User: I have a nanobody and its target, a YolD-like family protein from Paenibacillus sp. J31TS4, or possibly one domain of it.

Target: MMLPEHVAEIRRHRAELEKKERPTLDEQQVSLISEAIQASLIDGTDITIKVFDMFEDRYITGRVERVDQQLRQIKLAYDGDYEWIKLSDMIGVVE

Starting nanobody: QVQLVESGGGLVQAGDSLRLACAASGITSSIRAMGWFRQAPGKEREYIARILVIFGDAYYADSVKGRYTISRDNAKNTAYLQMNSLKPEDTANYYCAASSRALARWTPGGDFYWGQGTQVTVSS

The predicted pose of the binder on its target:
Amino acid sequence: MMLPEHVAEIRRHRAELEKKERPTLDEQQVSLISEAIQASLIDGTDITIKVFDMFEDRYITGRVERVDQQLRQIKLAYDGDYEWIKLSDMIGVVE
Amino acid sequence: QVQLVESGGGLVQAGDSLRLACAASGITSSIRAMGWFRQAPGKEREYIARILVIFGDAYYADSVKGRYTISRDNAKNTAYLQMNSLKPEDTANYYCAASSRALARWTPGGDFYWGQGTQVTVSS
Repeated sequence: MMLPEHVAEIRRHRAELEKKERPTLDEQQVSLISEAIQASLIDGTDITIKVFDMFEDRYITGRVERVDQQLRQIKLAYDGDYEWIKLSDMIGVVE
Repeated sequence: QVQLVESGGGLVQAGDSLRLACAASGITSSIRAMGWFRQAPGKEREYIARILVIFGDAYYADSVKGRYTISRDNAKNTAYLQMNSLKPEDTANYYCAASSRALARWTPGGDFYWGQGTQVTVSS
């Protein structure tokens, strides 16, 4: 029988071993993301953004409600909620 | 329609800095990228730099990397080209360009809205 602190330690160690690095996007990929964001902002249509995570990437769907150019992030709105997403975390878009 | 008006050109000495501006008007929501070309006397028009509208990602031709910086003011729909350590070889007519496509090819024959140009002359 494993103690709770042993389980937590094993999980933490495994997570550290499975970390992945943030990919570097080329100009073409950045251009596609930027165009999709601008289109959603202007047209009010939903987009799906693939968001980097060091363990498992996420897909988030919503409408771009605001762009903050100083902080380089967007406000993505969905179902009465929202999430701010940094450009540095965006690794792709799906229409 | 999109109209582009360049400003900030002039006569400067080698080593000086100069900042060009390009103000966009008209249906500016269609603009995905803005950028700059230049044309020296007797030469072909040359791509210099571009900036994506939404986040300001900037890209540069090798000939100007490290000396020029492109930026944009969203509220004014205006792109800027900061030119540092100017050389006589930088003497040219500088043209602003705007594209309605993020993946436009930035070559002189590309499908752009064009400004009328602003002259930069760098004396030795």

How does the nanobody sit?

Expert: The structures are models, so every effect on binding is a prediction rather than a measurement. Numbering is sequential along each chain, without an antibody scheme.

The nanobody lies along a target helix that includes Glu27, Val30, Ser31, Glu35 and Gln38. CDR2 supplies most of the contacts: its Phe55 reaches a largely hydrophobic patch, while its Arg50 and Asp57 form salt bridges with target Glu27 and Arg72, respectively. CDR1 meets the target's Gln38, and CDR3 rests against the helix around Ser31.

User: What does F55Y do to the binder?

Expert: Phe55 nestles against target Ile37, Val67, Arg72, Ile74 and Leu87, with a backbone hydrogen bond to Arg72. The candidate ranks lower than the start and has no reliable modelled placement. The added hydroxyl may be costly to bury among greasy side chains.

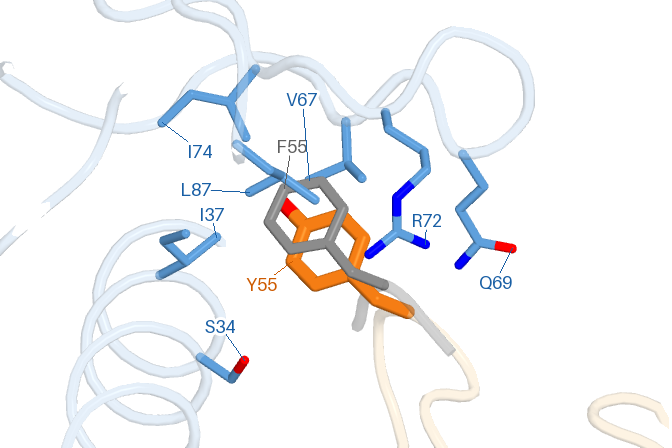
F55Y near target Ile37, Val67, Arg72 and Leu87, with the old side chain gray, the new one orange and target residues blue. These views use one predicted model apiece and draw its polar contacts as dashes; the text goes by what most predictions agree on, which may be fewer bonds.

User: And L52W, also in CDR2?

Expert: Leu52 leans on target Ser31. The predicted effect is negative, and the binding position becomes uncertain. Tryptophan may be too bulky so close to the helix.

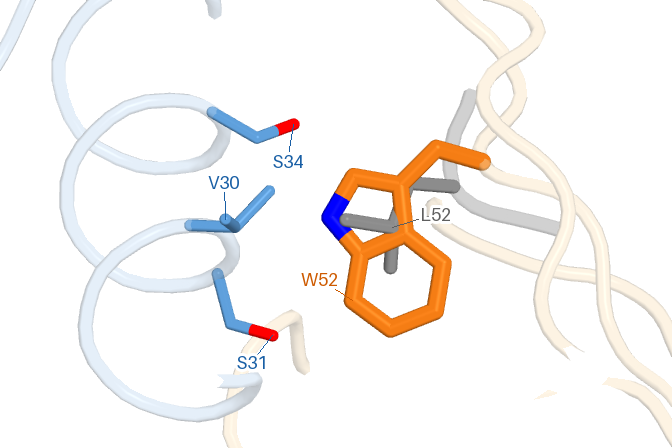
L52W beside target Val30, Ser31 and Ser34.

User: What about R32K/I54Y together?

Expert: Arg32 in CDR1 and Ile54 in CDR2 both touch target Gln38. Ile54 also meets Val67 and hydrogen-bonds to Gln69 through its backbone. The pair comes out behind in the prediction, without a dependable arrangement. Tyrosine could crowd the site, but the two effects cannot be separated.

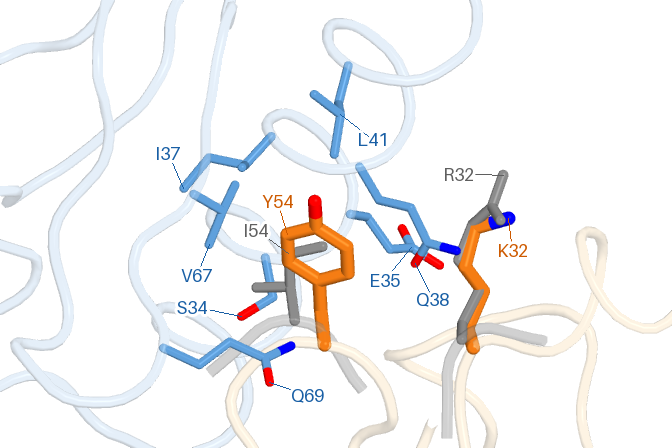
R32K/I54Y with target Glu35, Ile37, Gln38, Val67 and Gln69.

User: How does Y59F fare?

Expert: Tyr59 in CDR2 lies against target Glu27. The swap is predicted to stabilize the complex, making this the best design so far. Phe59 touches both Glu27 and Val30, and binder Ala102 gains a backbone hydrogen bond to target Glu35. Without its hydroxyl, the ring may settle more easily against the nonpolar valine.

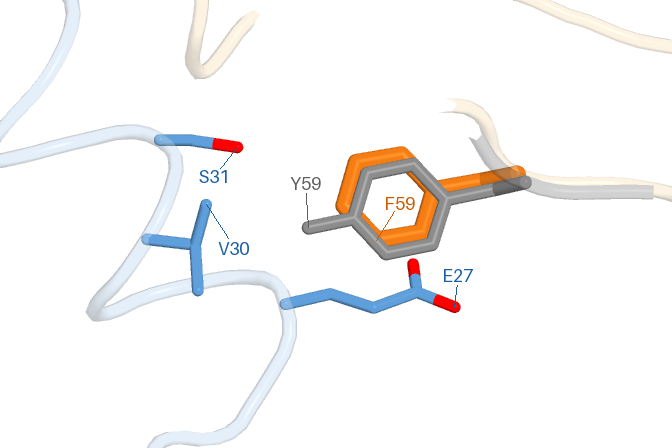
Y59F beside target Glu27, Val30 and Ser31.

User: With Phe59 in place, what does L52V do?

Expert: Leu52 now contacts target Val30 as well as Ser31. Valine ranks lower, and the model cannot place the binder with confidence. The shorter side chain may fail to reach the helix.

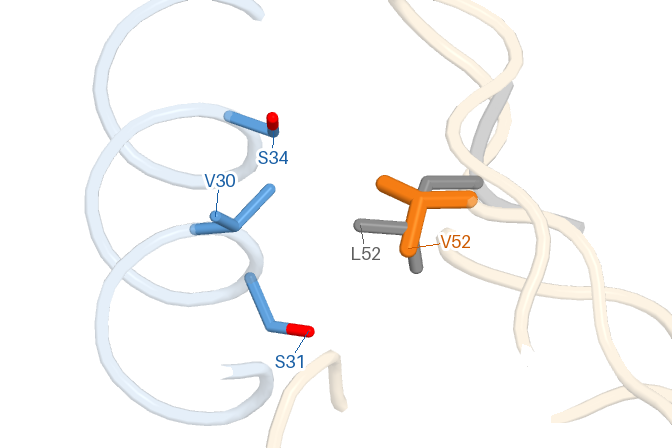
L52V near target Val30, Ser31 and Ser34.

User: And L52F?

Expert: This replaces the same leucine against target Val30 and Ser31. The predicted effect is strongly negative, again with no trustworthy placement. Since larger and smaller residues both lose, leucine's shape probably matters more than hydrophobicity alone.

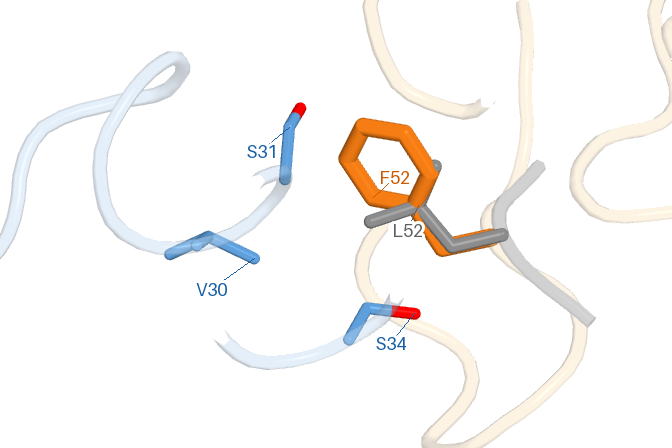
L52F near target Val30, Ser31 and Ser34.

User: How about R32K/F59I?

Expert: Arg32 touches target Gln38, while Phe59 covers Glu27 and Val30. This candidate ranks far below the best design so far, and its position on the target is unresolved. Losing the flat ring may hurt, though the lysine could also be responsible.

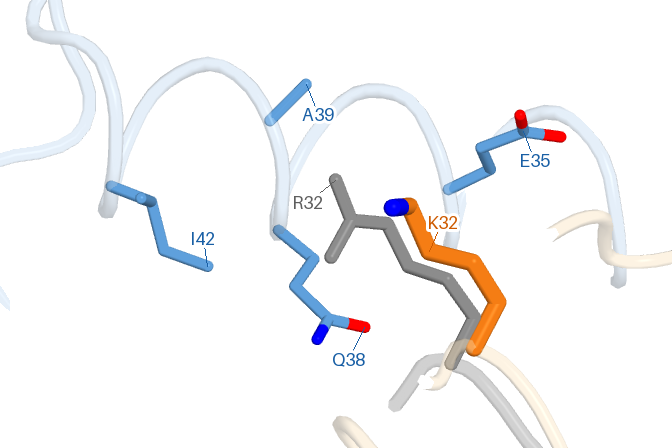
The R32K swap of this pair, with target Glu35, Gln38, Ala39 and Ile42.

User: What happens with F59A alone?

Expert: It removes the ring lying over target Glu27 and Val30. The swap is predicted to destabilize the complex greatly, and no convincing arrangement emerges. A methyl group presumably cannot cover that surface. Phe59 stays.

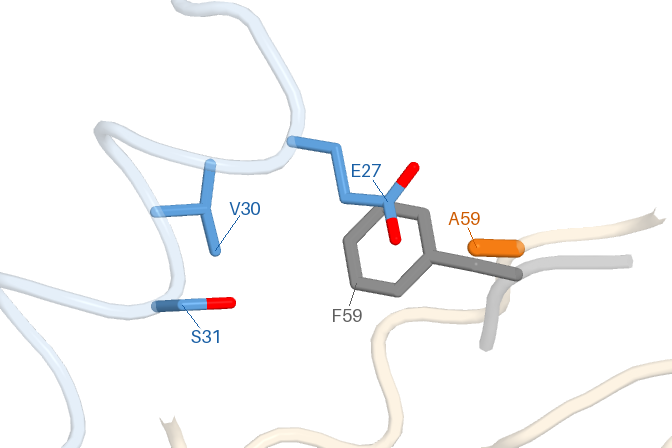
F59A beside target Glu27, Val30 and Ser31.

User: What about S29Q in CDR1?

Expert: Ser29 only grazes target Gln38 and Ile42. The ranking is essentially unchanged, so serine is kept. Gln29 finds no lasting partner, suggesting that its extra length goes unused at the edge of the interface.

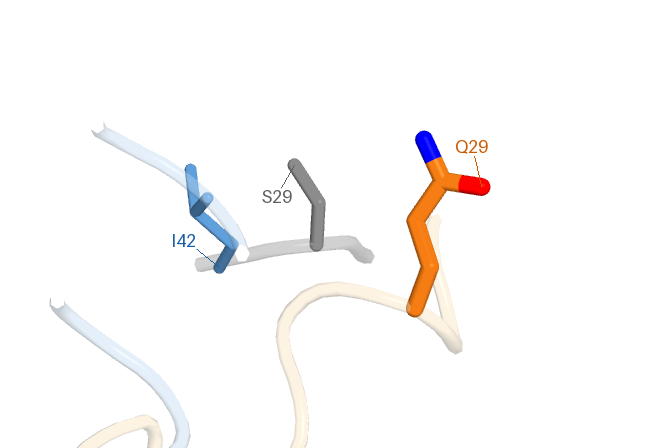
S29Q near target Ile42.

User: And A102G in CDR3?

Expert: Ala102 touches target Glu35 and hydrogen-bonds to it through the backbone. The predicted effect is about neutral, and alanine stays. Glycine keeps the hydrogen bond, which may explain the tolerance, although other contacts go, including binder Arg101's salt bridge with Glu35.

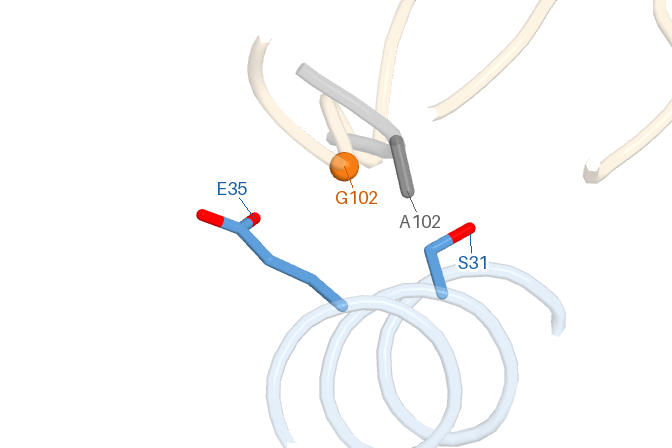
A102G beside target Ser31 and Glu35.

User: What does L103A do next door?

Expert: Leu103 rests on target Ser31 and Leu32. Alanine comes out ahead in the prediction and is carried forward. It retains both contacts, adds one with Glu35 and forms a backbone hydrogen bond to that residue. Removing leucine may let the loop sit more comfortably against the helix.

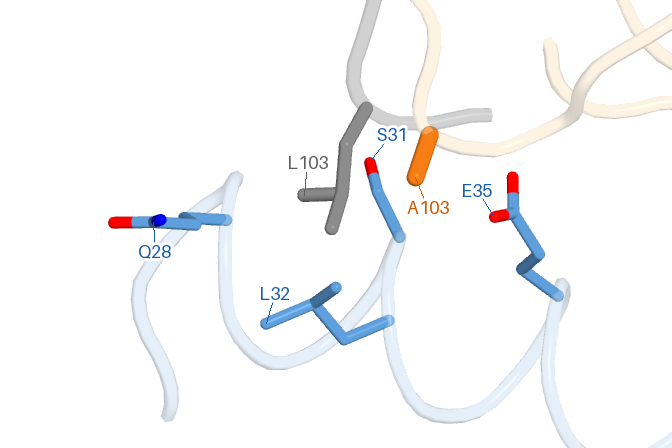
L103A with target Gln28, Ser31, Leu32 and Glu35.

User: With Phe59 and Ala103 in the binder, how does F55M fare?

Expert: Here Phe55 contacts target Val67, Gln69, Arg72, Gln73, Ile74 and Leu87, and its backbone bonds to Arg72. Methionine ranks much lower. It keeps Leu87 and the hydrogen bond but otherwise shifts to Val30, Ile33 and Ser34 on the helix. In this design, those contacts apparently do not make up for the ring's.

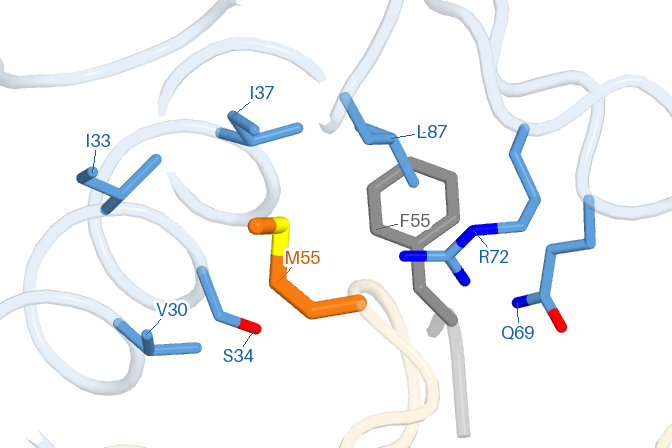
F55M among target Val30, Ile33, Ser34, Arg72 and Leu87.

User: And R32A?

Expert: Arg32 lies against target Gln38. The predicted effect is positive, giving a new best design so far. Ala32 only brushes Gln38, but binder Ile31 regains the backbone hydrogen bond to it seen at the start, while binder Ile54 loses touch with target Ile37. Trimming the long side chain may help the CDR1 backbone approach.

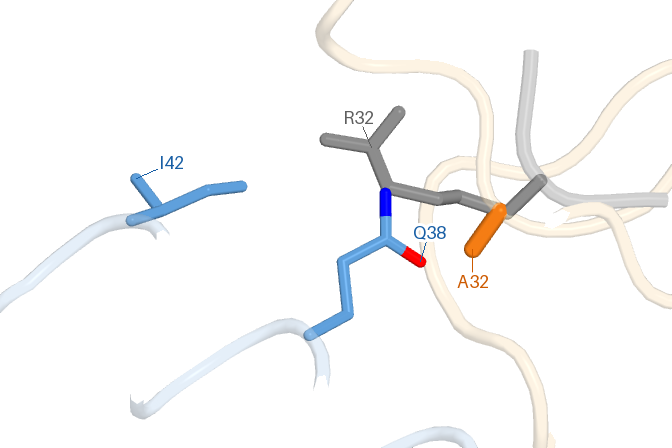
R32A near target Gln38 and Ile42.

User: On that design, what does A103I do?

Expert: Ala103 meets target Ser31, Leu32 and Glu35, with a backbone bond to Glu35. The two designs rank about level, so alanine remains. Isoleucine touches the same residues but lacks the bond. Elsewhere, binder Ile54 recovers target Ile37, and binder Arg50 loses a hydrogen bond to Ser31. Small size alone therefore seems not to explain alanine's advantage over leucine.

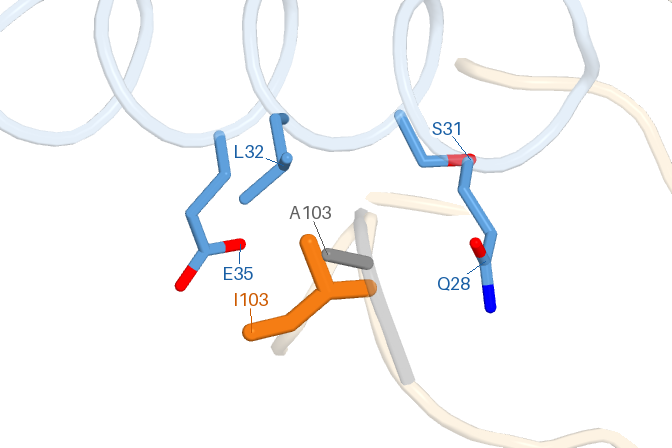
A103I with target Gln28, Ser31, Leu32 and Glu35.

User: What about L52F now that the binder carries Ala32 and Ala103?

Expert: Leu52 still sits against target Val30 and Ser31. The candidate comes out far behind in the prediction. The ring keeps those contacts and reaches Glu27, as does binder Tyr47. However, binder Ile31, Arg50 and Ile54 lose their hydrogen bonds to target Gln38, Ser31 and Gln69, respectively. The ring probably nudges the surrounding interface out of alignment.

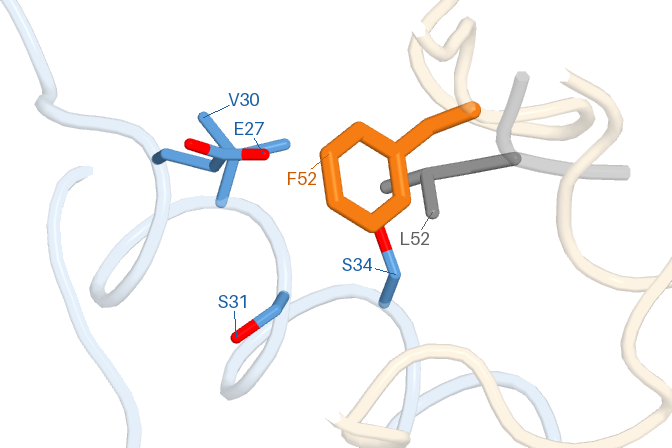
L52F with target Glu27, Val30, Ser31 and Ser34.

User: And S30R/F55M?

Expert: Ser30 in CDR1 has no persistent target contact. Phe55 touches target Val67, Arg72, Gln73, Ile74 and Leu87, with its backbone bond to Arg72. The pair is predicted to stabilize the complex, and both swaps are kept.

Arg30 merely skims target Gln38 and Ile42. Met55 lies against Val30, Ile33, Ser34 and Leu87, with backbone bonds to Ser34 and Arg72. Binder Leu52 and Ile54 also reach Ser34, and binder Ser29 gains a backbone bond to Gln38. The losses include binder Asp57's salt bridge with Arg72 and Ile54's bond to Gln69.

A closer fit along the helix may outweigh those losses. Neither swap can take the credit alone, especially as methionine ranks much lower in the earlier design with Ser30 and Arg32.

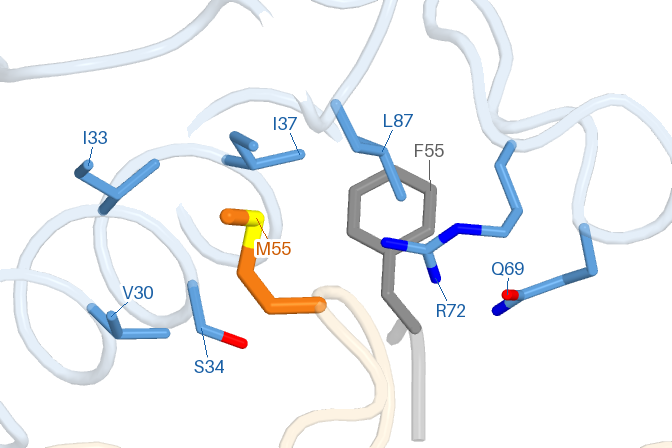
The F55M swap of this pair, among target Val30, Ile33, Ser34, Arg72 and Leu87.

User: What does A104G do from there?

Expert: Ala104 in CDR3 makes no consistent contact with the target. The prediction shows little change, and the swap is not kept. Glycine has no regular partner either, which probably explains the indifference. Binder Arg30 gains a salt bridge with target Asp43, with no clear net benefit.

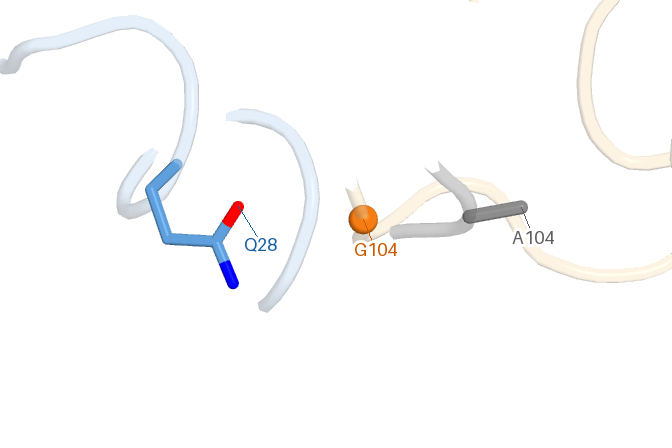
A104G near target Gln28.

User: How about A102Y?

Expert: Ala102 now sits against target Ser34 and Glu35, with its backbone bond to Glu35. The predicted effect is strongly negative. Tyrosine adds a contact with Ser31 but loses that bond. Binder Leu52 also parts from target Ser31 and Ser34, and binder Phe59 from Val30. Where glycine is tolerated, a large ring seems to wedge the surfaces apart.

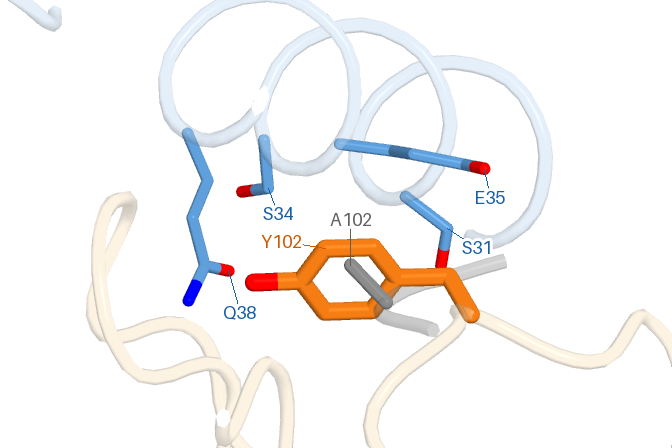
A102Y with target Ser31, Ser34, Glu35 and Gln38.

User: And I54L?

Expert: Ile54 touches target Ser34, Ile37, Gln38 and Val67. Leucine ranks lower, so isoleucine stays. Leu54 gains a backbone bond to Gln69 but loses contact with Gln38. Binder Ser29 loses its bond to Gln38 too, and binder Met55 moves from Val30 toward Val67, Arg72 and Gln73. The different branching may draw CDR2 away from the helix.

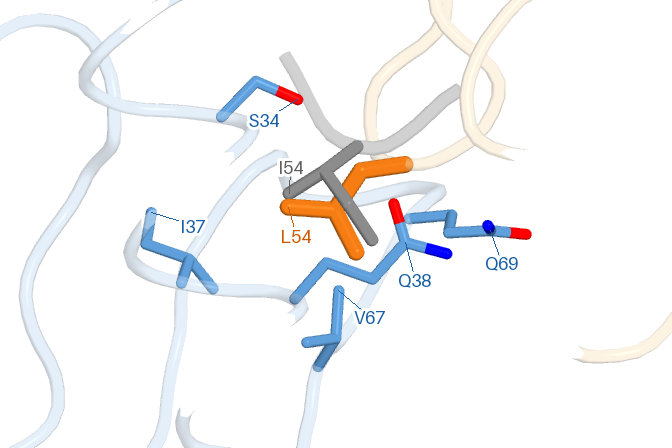
I54L with target Ser34, Ile37, Gln38, Val67 and Gln69.

User: Which design is best overall?

Expert: The one carrying S30R/R32A/F55M/Y59F/L103A. It ranks far higher than the start, and its interface is predicted with confidence.

Final nanobody: QVQLVESGGGLVQAGDSLRLACAASGITSRIAAMGWFRQAPGKEREYIARILVIMGDAFYADSVKGRYTISRDNAKNTAYLQMNSLKPEDTANYYCAASSRAAARWTPGGDFYWGQGTQVTVSS

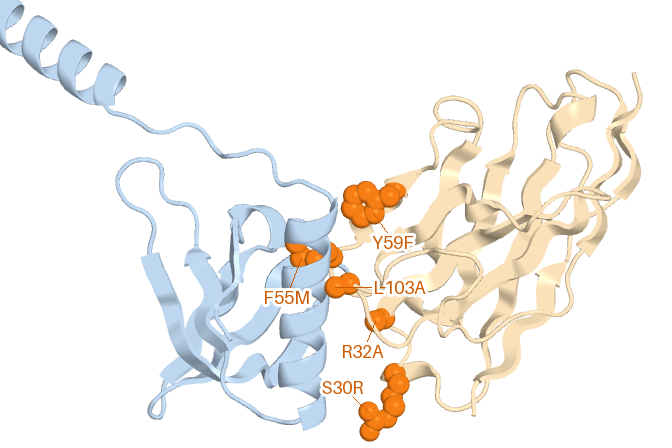
The whole final complex, with the target pale blue, the binder pale orange and side chains that differ from the start as orange spheres.

User: What does this target want from a binder?

Expert: The predictions favor a close fit along the target helix from Glu27 to Gln38, carried mainly by hydrophobic CDR2 side chains. They favor leucine at binder position 52, against target Val30, Ser31 and Ser34, and isoleucine at 54, against Ser34, Ile37, Gln38 and Val67. Phenylalanine is preferred at 59, over Glu27 and Val30. Position 55 suits a nonpolar side chain reaching target Leu87, with methionine favored only in the design that also has Arg30 and Ala32.

Polar contacts surround this core. Binder Arg50 and Arg101 form salt bridges with target Glu27 and Glu35, though neither arginine is varied here. Backbone hydrogen bonds link binder positions 29 and 31 to Gln38, 53 to Gln69, 55 to Ser34 and Arg72, and 102 and 103 to Glu35. Alanine is favored at 32, alanine or glycine at 102, and alanine or isoleucine at 103. The swaps tried at 29 and 104 make little difference.

The predictions argue against aromatic rings or valine at 52, leucine at 54, tyrosine at 55 or 102, and alanine at 59. They also discourage adding bulk for an extra contact when it costs the backbone hydrogen bonds along the helix.